User: What surface of the co-chaperonin GroES from Fusobacterium does this nanobody cover?

Target: MSIRPIGNRVLIKTPKAEEKTAGGIILTPSSLKSNPNIGEVIAVGNGEDVKILKTGDRIIHSEYAGTKVKDGNEEYTIIDFDSVLGIVE

Starting nanobody: QLQLVESGGGLVQAGGSMRLSCAASGTVVLHTAGWHRQAPGKQRELVAKITDEFTLYDDSVKGRFTISRDNTKNTVYLQMNSLKVEDTAVYYCAAKLKSDTSRRYWGQGTQVTVSS

Co-folded model of the target and the binder:
């Protein structure tokens, strides 16, 4: 599925906490803690505000922001730019 | 309704600095505020945005421009350092109220001209 946001909206994917080492060792629960308010920008709309964002940016967004969309095993969220609080770098 | 009045624009030599101010009328509580700019023949673009907790900058101004606000004066500022000729534009202040985030208010704009 290909999703393109409209206007000043941003499509993000929330990073999963799961990471595996080369040996397949699962990290401890504290190291698996996800940061649910951080998302990776997958696509941006055509509004003037969202042009400040680029695909691949990691952003911090408001809690409970946006609408979730599932596509098979992938989960995306569409948020309004007003919900974007910062860029992680 | 909300009125936004920009000031501080003008002519500056490249490498110089300038501070823009945006005063909001009344006893309003801003949800978000930002500065946009429109160069001749180009579309208006967001330059910087400020919320209660965070600031955002376009890559072209990062490290040179600083957005800030003084809630006691209901005023938003844009400090512009190391100005370049390509920063020449009309700068607009924009804000949304916490009471109605569906509407964005704009100032009339202030011209910034950077000469070599």
């Amino acid at each position: 599925m290909s999703i393109r946001p409209i206007g000043n909206r941003v499509l993000i994917k929330t990073p999963k906490a799961e990471e595996k080492t080369a040996g397949g060792i699962i990290l401890t629960p504290s190291s698996l803690k996800s940061n649910p308010n951080i998302g990776e920008v997958i696509a941006v709309g055509n509004g003037e505000d969202v042009k400040i964002l680029k695909t691949g940016d990691r952003i911090i967004h408001s809690e409970y922001a946006g609408t979730k969309v599932k596509d098979g095993n992938e989960e995306y969220t569409i948020i309004d730019f007003d919900s974007v609080l910062g860029i992680v770098e | 309704q909300l009125q936004l009045v920009e000031s501080g624009g003008g002519l500056v030599q490249a490498g110089g600095s300038m501070r823009l101010s945006c005063a909001a009328s009344g006893t309003v509580v801003l949800h978000t505020a930002g500065w946009h700019r429109q160069a001749p023949g180009k579309q208006r673009e967001l330059v910087a945005k400020i919320t209660d907790e965070f600031t955002l900058y376009d890559d072209s101004v990062k490290g040179r421009f600083t957005i800030s606000r003084d809630n006691t004066k209901n005023t938003v500022y844009l400090q512009m350092n190391s100005l370049k000729v390509e920063d020449t534009a009309v700068y607009y202040c924009a804000a949304k109220l916490k009471s109605d985030t569906s509407r964005r208010y704009w100032g009339q704009g202030t011209q910034v001209t950077v000469s070599s």

Expert: It covers a hydrophobic patch that includes the target's helical Ile52 and Phe81 and the strand from Leu85 to Ile87. Around it lie the acidic Glu48, Asp49 and Asp82 and the basic Lys51 and Lys54. The nanobody meets this surface with CDR2, CDR3 and part of its framework. Numbering is sequential along each chain, without an antibody scheme. All structures and binding effects here are computed, and none is measured.

User: What does R104N in CDR3 do?

Expert: Predicted affinity is far lower than for the starting design, which remains the current lead. The binder's Arg104 forms a salt bridge with the target's Asp49, and with asparagine the nanobody cannot be placed reliably. A shorter, neutral side chain probably cannot replace that charge pairing.

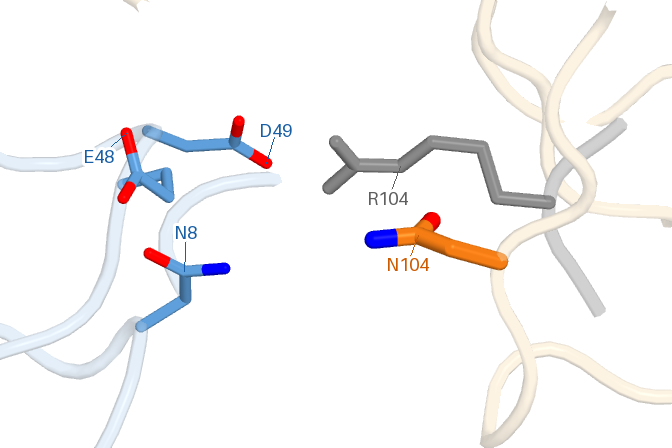
R104N near the target's Asn8, Glu48 and Asp49, with the old side chain gray, the new one orange and target residues blue. Throughout, dashed lines are the polar contacts of just the one model drawn; the text goes by what most predictions agree on, which may be fewer bonds.

User: What about T51E with L56F, both in CDR2?

Expert: This design comes out far behind in the prediction. In the current lead, Thr51 grazes the target's Leu85, while Leu56 rests against the target's Phe81, Gly86 and Ile87. The variant has no dependable binding geometry. A charge beside a hydrophobic residue or an oversized ring could each be responsible.

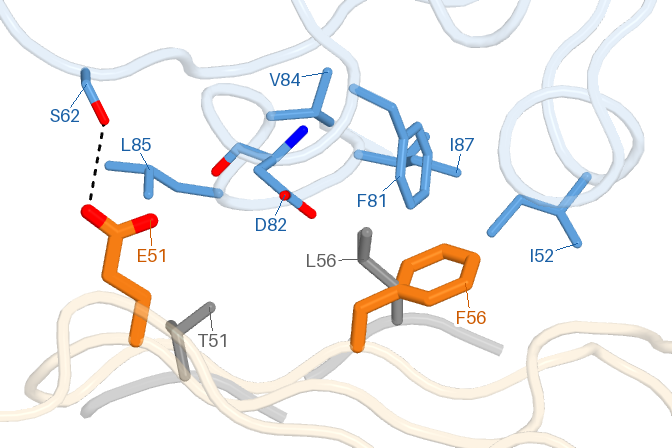
T51E and L56F with target residues including Phe81, Leu85 and Ile87.

User: And V29I in CDR1?

Expert: It is predicted to be harmless but brings no gain, so it is not kept. Neither valine nor isoleucine makes lasting contact with the target, which probably explains why an extra carbon matters so little.

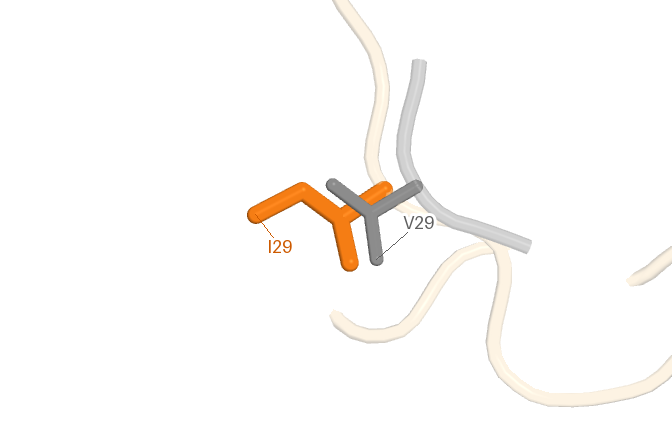
V29I, with no target residue close enough to draw.

User: How does T51V fare in CDR2?

Expert: It outperforms the starting design in silico and becomes the current lead. Where threonine only brushes the target's Leu85, valine settles against it. Valine has nearly the same shape but carries a methyl in place of the hydroxyl, which plausibly suits a leucine neighbor better.

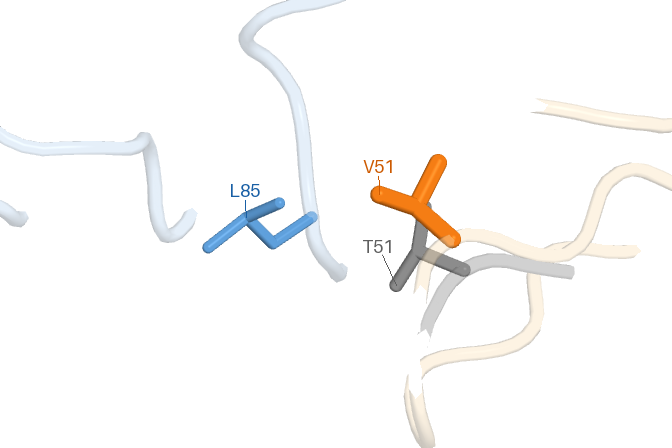
T51V beside the target's Leu85.

User: What happens with D58A in CDR2 and K96A in CDR3?

Expert: The pair is inferior by the score and is dropped. The binder's Asp58 lies against the target's Ile52, which alanine hardly reaches. Removing the binder's Lys96 removes its salt bridge to the target's Asp82. The binder's Arg104 picks up a bridge to that acid, apparently without making up the loss. This design alone cannot divide the blame.

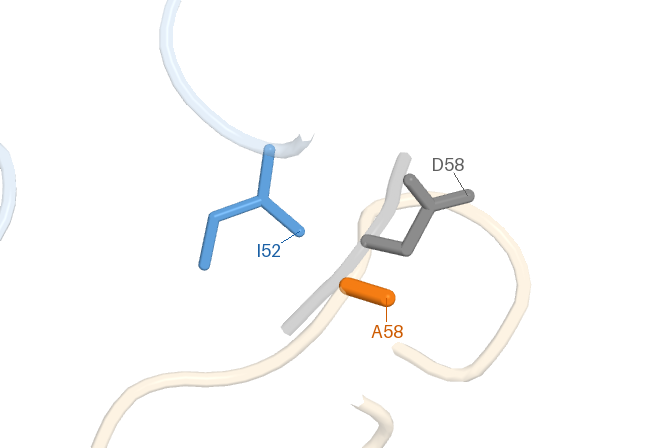
D58A beside the target's Ile52.

User: How about H31Y in CDR1 with K49H in CDR2?

Expert: Predicted affinity is higher, and both join Val51 in the current lead. The binder's His31 has no stable partner, whereas Tyr31 leans on the target's Asp82, as the neighboring Thr32 now does too. The binder's His49 gives up lysine's hydrogen bonds to the backbone of the target's Phe81 and Val84 but stays against Phe81. Either new ring might improve the fit.

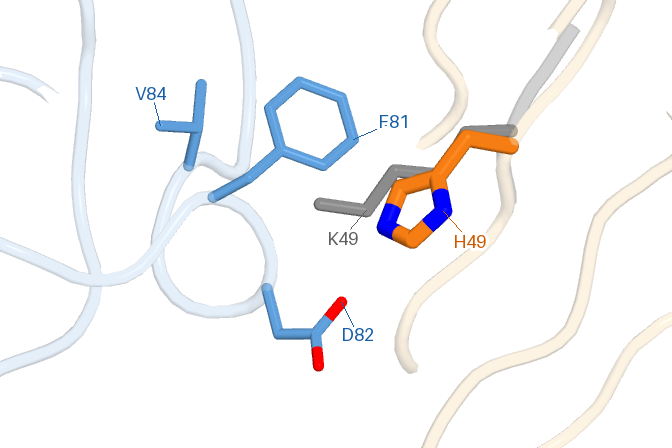
K49H among the target's Phe81, Asp82 and Val84.

User: What do T55L and L56Y do in CDR2?

Expert: Together they are predicted to be very harmful, and no reliable complex emerges. In the current lead, Thr55 only skims the target's Leu85, while Leu56 nestles among the target's Phe81, Val84, Gly86 and Ile87. Both designs with an aromatic residue at position 56 fare badly, suggesting limited room, though each carries another substitution.

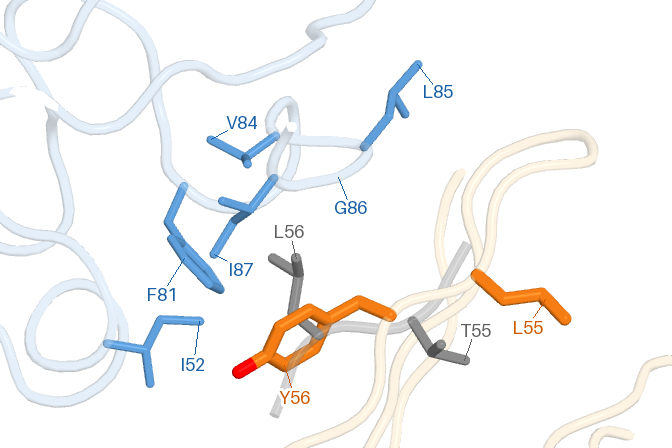
T55L and L56Y with target residues including Phe81, Val84, Leu85 and Ile87.

User: And T32V in CDR1 with D58A in CDR2?

Expert: The prediction is about level, so the current lead stays. Valine touches the target's Asp82 as threonine does, although the binder's Tyr31 loses that contact. At binder position 58, aspartate and alanine both merely graze the target's Ile52. This tolerance hints that K96A is the costly half of the earlier alanine pair.

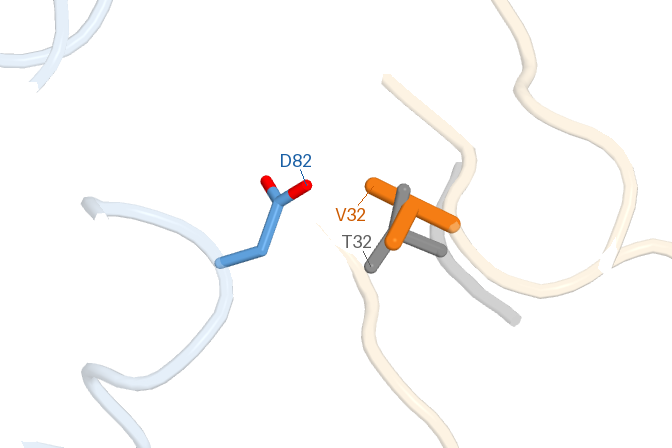
T32V beside the target's Asp82.

User: What comes of Y57F in CDR2 with R104S in CDR3?

Expert: The design underperforms the current lead in silico. With or without its hydroxyl, the binder's ring at position 57 has only marginal contact with the target's Ile52. Serine loses Arg104's salt bridge to the target's Asp49, making it the likelier cause, though the two are not separated.

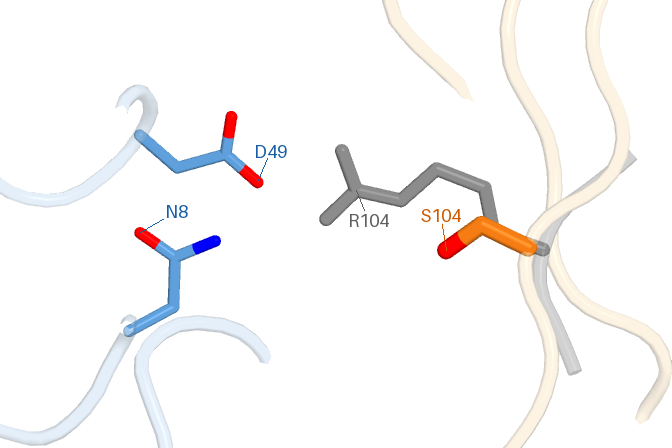
R104S near the target's Asn8 and Asp49.

User: What if H49K restores the lysine in CDR2?

Expert: It comes out behind in the prediction, so His49 stays. Lysine regains its hydrogen bonds to the backbone of the target's Phe81 and Val84, but the binder's His36 and Leu56 lose their packing against the target's Glu48 and Val84, respectively. This isolates a benefit from histidine, perhaps because it lets the surrounding interface sit more snugly.

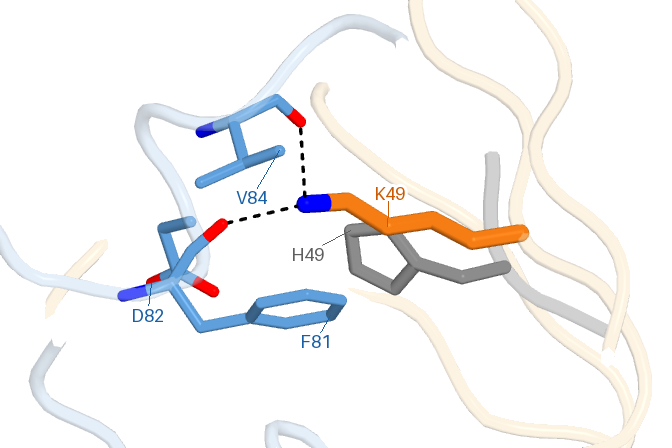
H49K among the target's Phe81, Asp82 and Val84.

User: How do T32R in CDR1 and H49W in CDR2 fare?

Expert: They are far inferior by the score. Arginine keeps threonine's contact with the target's Asp82 and adds hydrogen bonds to the backbone there and at Val84, while tryptophan still meets the target's Phe81. Other contacts appear too, but the binder's Tyr31 leaves the target's Asp82, and its Leu56 leaves Val84. Two bulky residues may distort the fit even as they add contacts.

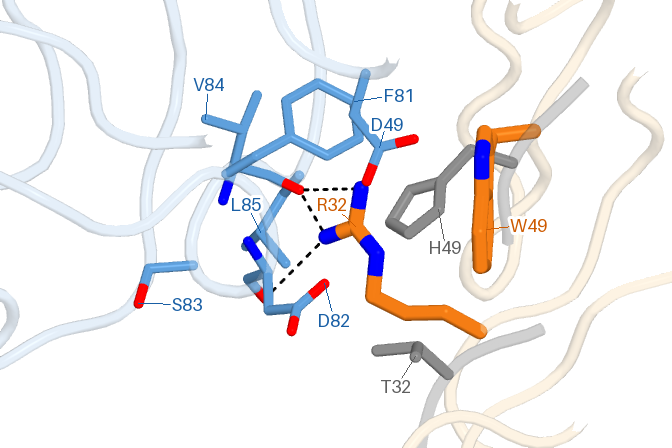
T32R and H49W with target residues including Phe81, Asp82 and Val84.

User: What about F54L in CDR2?

Expert: Predicted affinity is much lower. Leucine contacts the target's Leu85 as phenylalanine does, yet the binder's Tyr31 and Leu56 lose hold of the target's Asp82 and Val84, respectively. Trading a flat ring for a branched chain may shift how the nanobody sits.

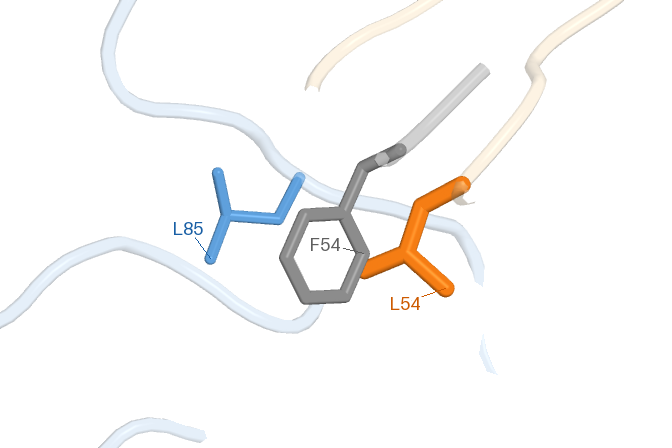
F54L beside the target's Leu85.

User: And K96D with R104E in CDR3?

Expert: This design falls far behind in the prediction, with no trustworthy placement on the target. The binder's Lys96 and Arg104 pair with the target's Asp82 and Asp49, respectively. Reversing both charges would set acid against acid, probably turning attraction into repulsion.

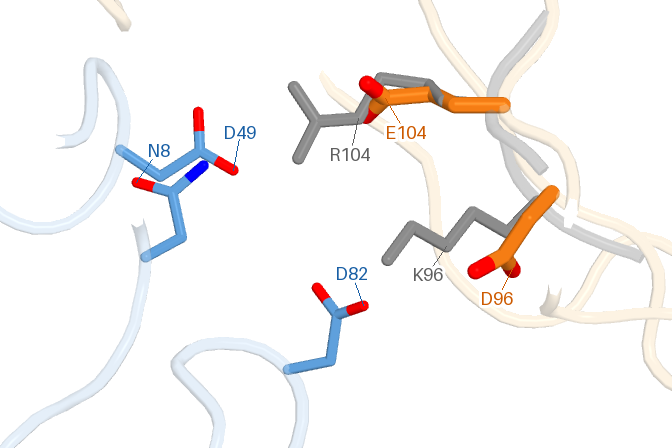
K96D and R104E laid onto the current lead's pose, near the target's Asn8, Asp49 and Asp82.

User: What do Y31F in CDR1 and F54S in CDR2 do?

Expert: Predicted affinity is essentially unchanged, and neither is carried forward. The binder's Phe31 retains tyrosine's contact with the target's Asp82, suggesting the hydroxyl is dispensable. Serine still touches the target's Leu85 and adds a hydrogen bond to its backbone. That bond may offset the missing ring, though compensation from Y31F is also possible.

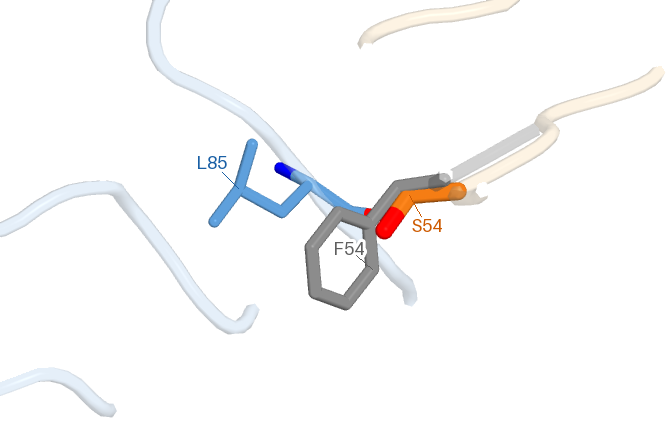
F54S beside the target's Leu85.

User: How does R104N fare in CDR3 of the current lead?

Expert: It is predicted to be harmful. The salt bridge to the target's Asp49 disappears, and asparagine finds no lasting partner. The penalty is smaller than in the starting design, perhaps because the rest of the interface now holds better.

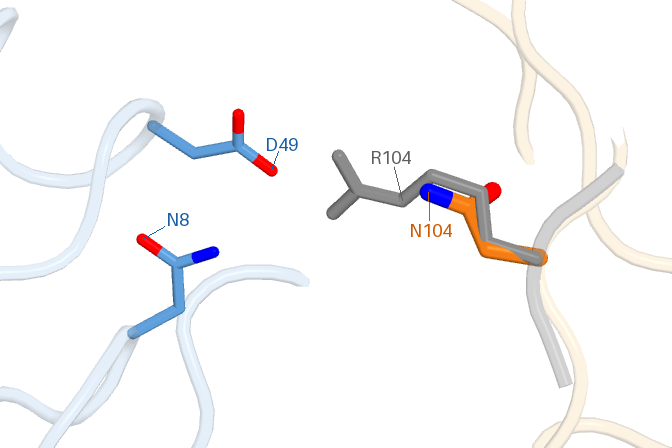
R104N near the target's Asn8 and Asp49.

User: What happens with F54M in CDR2?

Expert: It underperforms in silico. Methionine preserves the contact with the target's Leu85, but the binder's Leu56 parts from the target's Val84, as it does with F54L. Hydrophobic character alone seems insufficient at position 54, where methionine offers neither a rigid ring nor serine's hydroxyl.

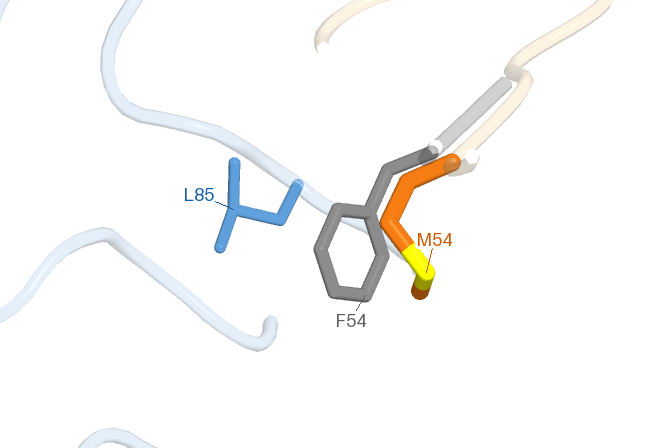
F54M beside the target's Leu85.

User: And T32K in CDR1?

Expert: By the score, it is greatly inferior. Lysine keeps threonine's contact with the target's Asp82 and adds a hydrogen bond to its backbone, while the binder's Phe54 reaches the target's Ile60. However, the binder's Tyr31, His36 and His49 lose their packing against the target's Asp82, Glu48 and Phe81, respectively. As with arginine, a long cation here seems to disturb more than it contributes, even beside an acid.

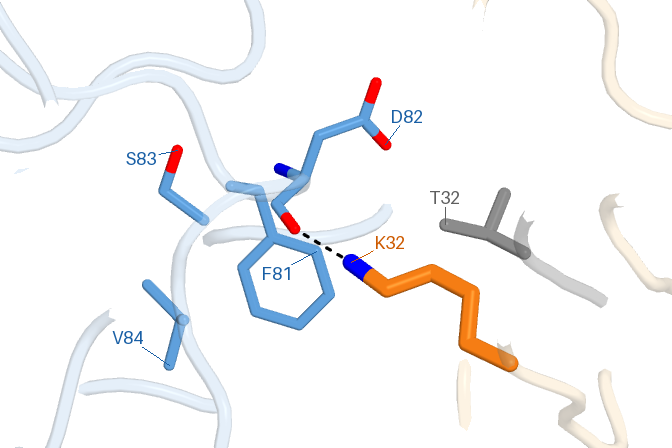
T32K near the target's Phe81, Asp82, Ser83 and Val84.

User: What about K98E with T101R in CDR3?

Expert: The pair comes out ahead in the prediction and becomes the current lead. Neither binder position has a persistent target contact before or after, so the contacts do not explain the gain, and neither substitution can be credited alone.

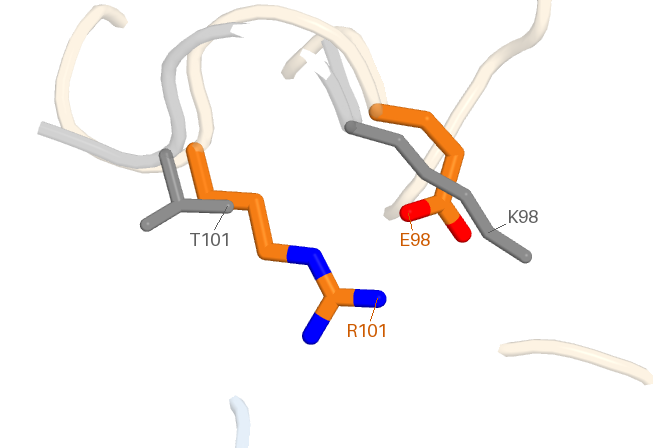
K98E and T101R, with no target residue close enough to draw.

User: Which design is best overall?

Expert: It is the one carrying H31Y, K49H, T51V, K98E and T101R. Its predicted affinity is far higher than the starting design's, with moderate confidence in the modelled interface.

Final nanobody: QLQLVESGGGLVQAGGSMRLSCAASGTVVLYTAGWHRQAPGKQRELVAHIVDEFTLYDDSVKGRFTISRDNTKNTVYLQMNSLKVEDTAVYYCAAKLESDRSRRYWGQGTQVTVSS

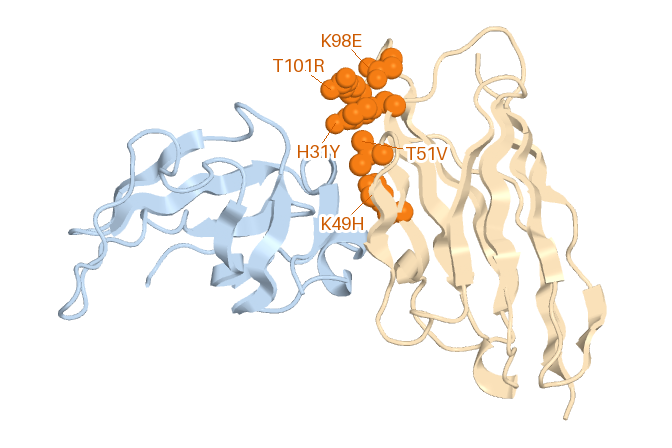
The whole final complex, with the target pale blue, the binder pale orange and side chains that differ from the start as orange spheres.

User: What does this target want from a binder?

Expert: The predictions favor a closely fitted CDR2 over the hydrophobic patch. The binder's His49 meets the target's Phe81, its small, nonpolar Val51 meets Leu85, and its Leu56 fits among the target's Phe81, Val84, Gly86 and Ile87. Binder position 54 does better with phenylalanine than with leucine or methionine, although serine is tolerated alongside Y31F.

Around that patch, they favor complementary charges: the binder's Arg104 for the target's Asp49 and, less directly supported, its Lys96 for Asp82. The target's Asp82 also accommodates a ring at binder position 31 and a compact residue at 32. In the unvaried framework, His36 and Arg44 engage the target's Glu48, Gln43 and Asp59 engage its Lys51 and Lys54, and Leu46 covers its Asp49, Ile52 and Phe81.

The predictions argue against neutralizing or reversing the charges at binder positions 96 and 104, and against long cations at 32. Paired substitutions also cast doubt on glutamate at 51, tryptophan at 49 and aromatics at 56. They favor side chains that preserve the neighboring packing over those that gain a hydrogen bond at its expense.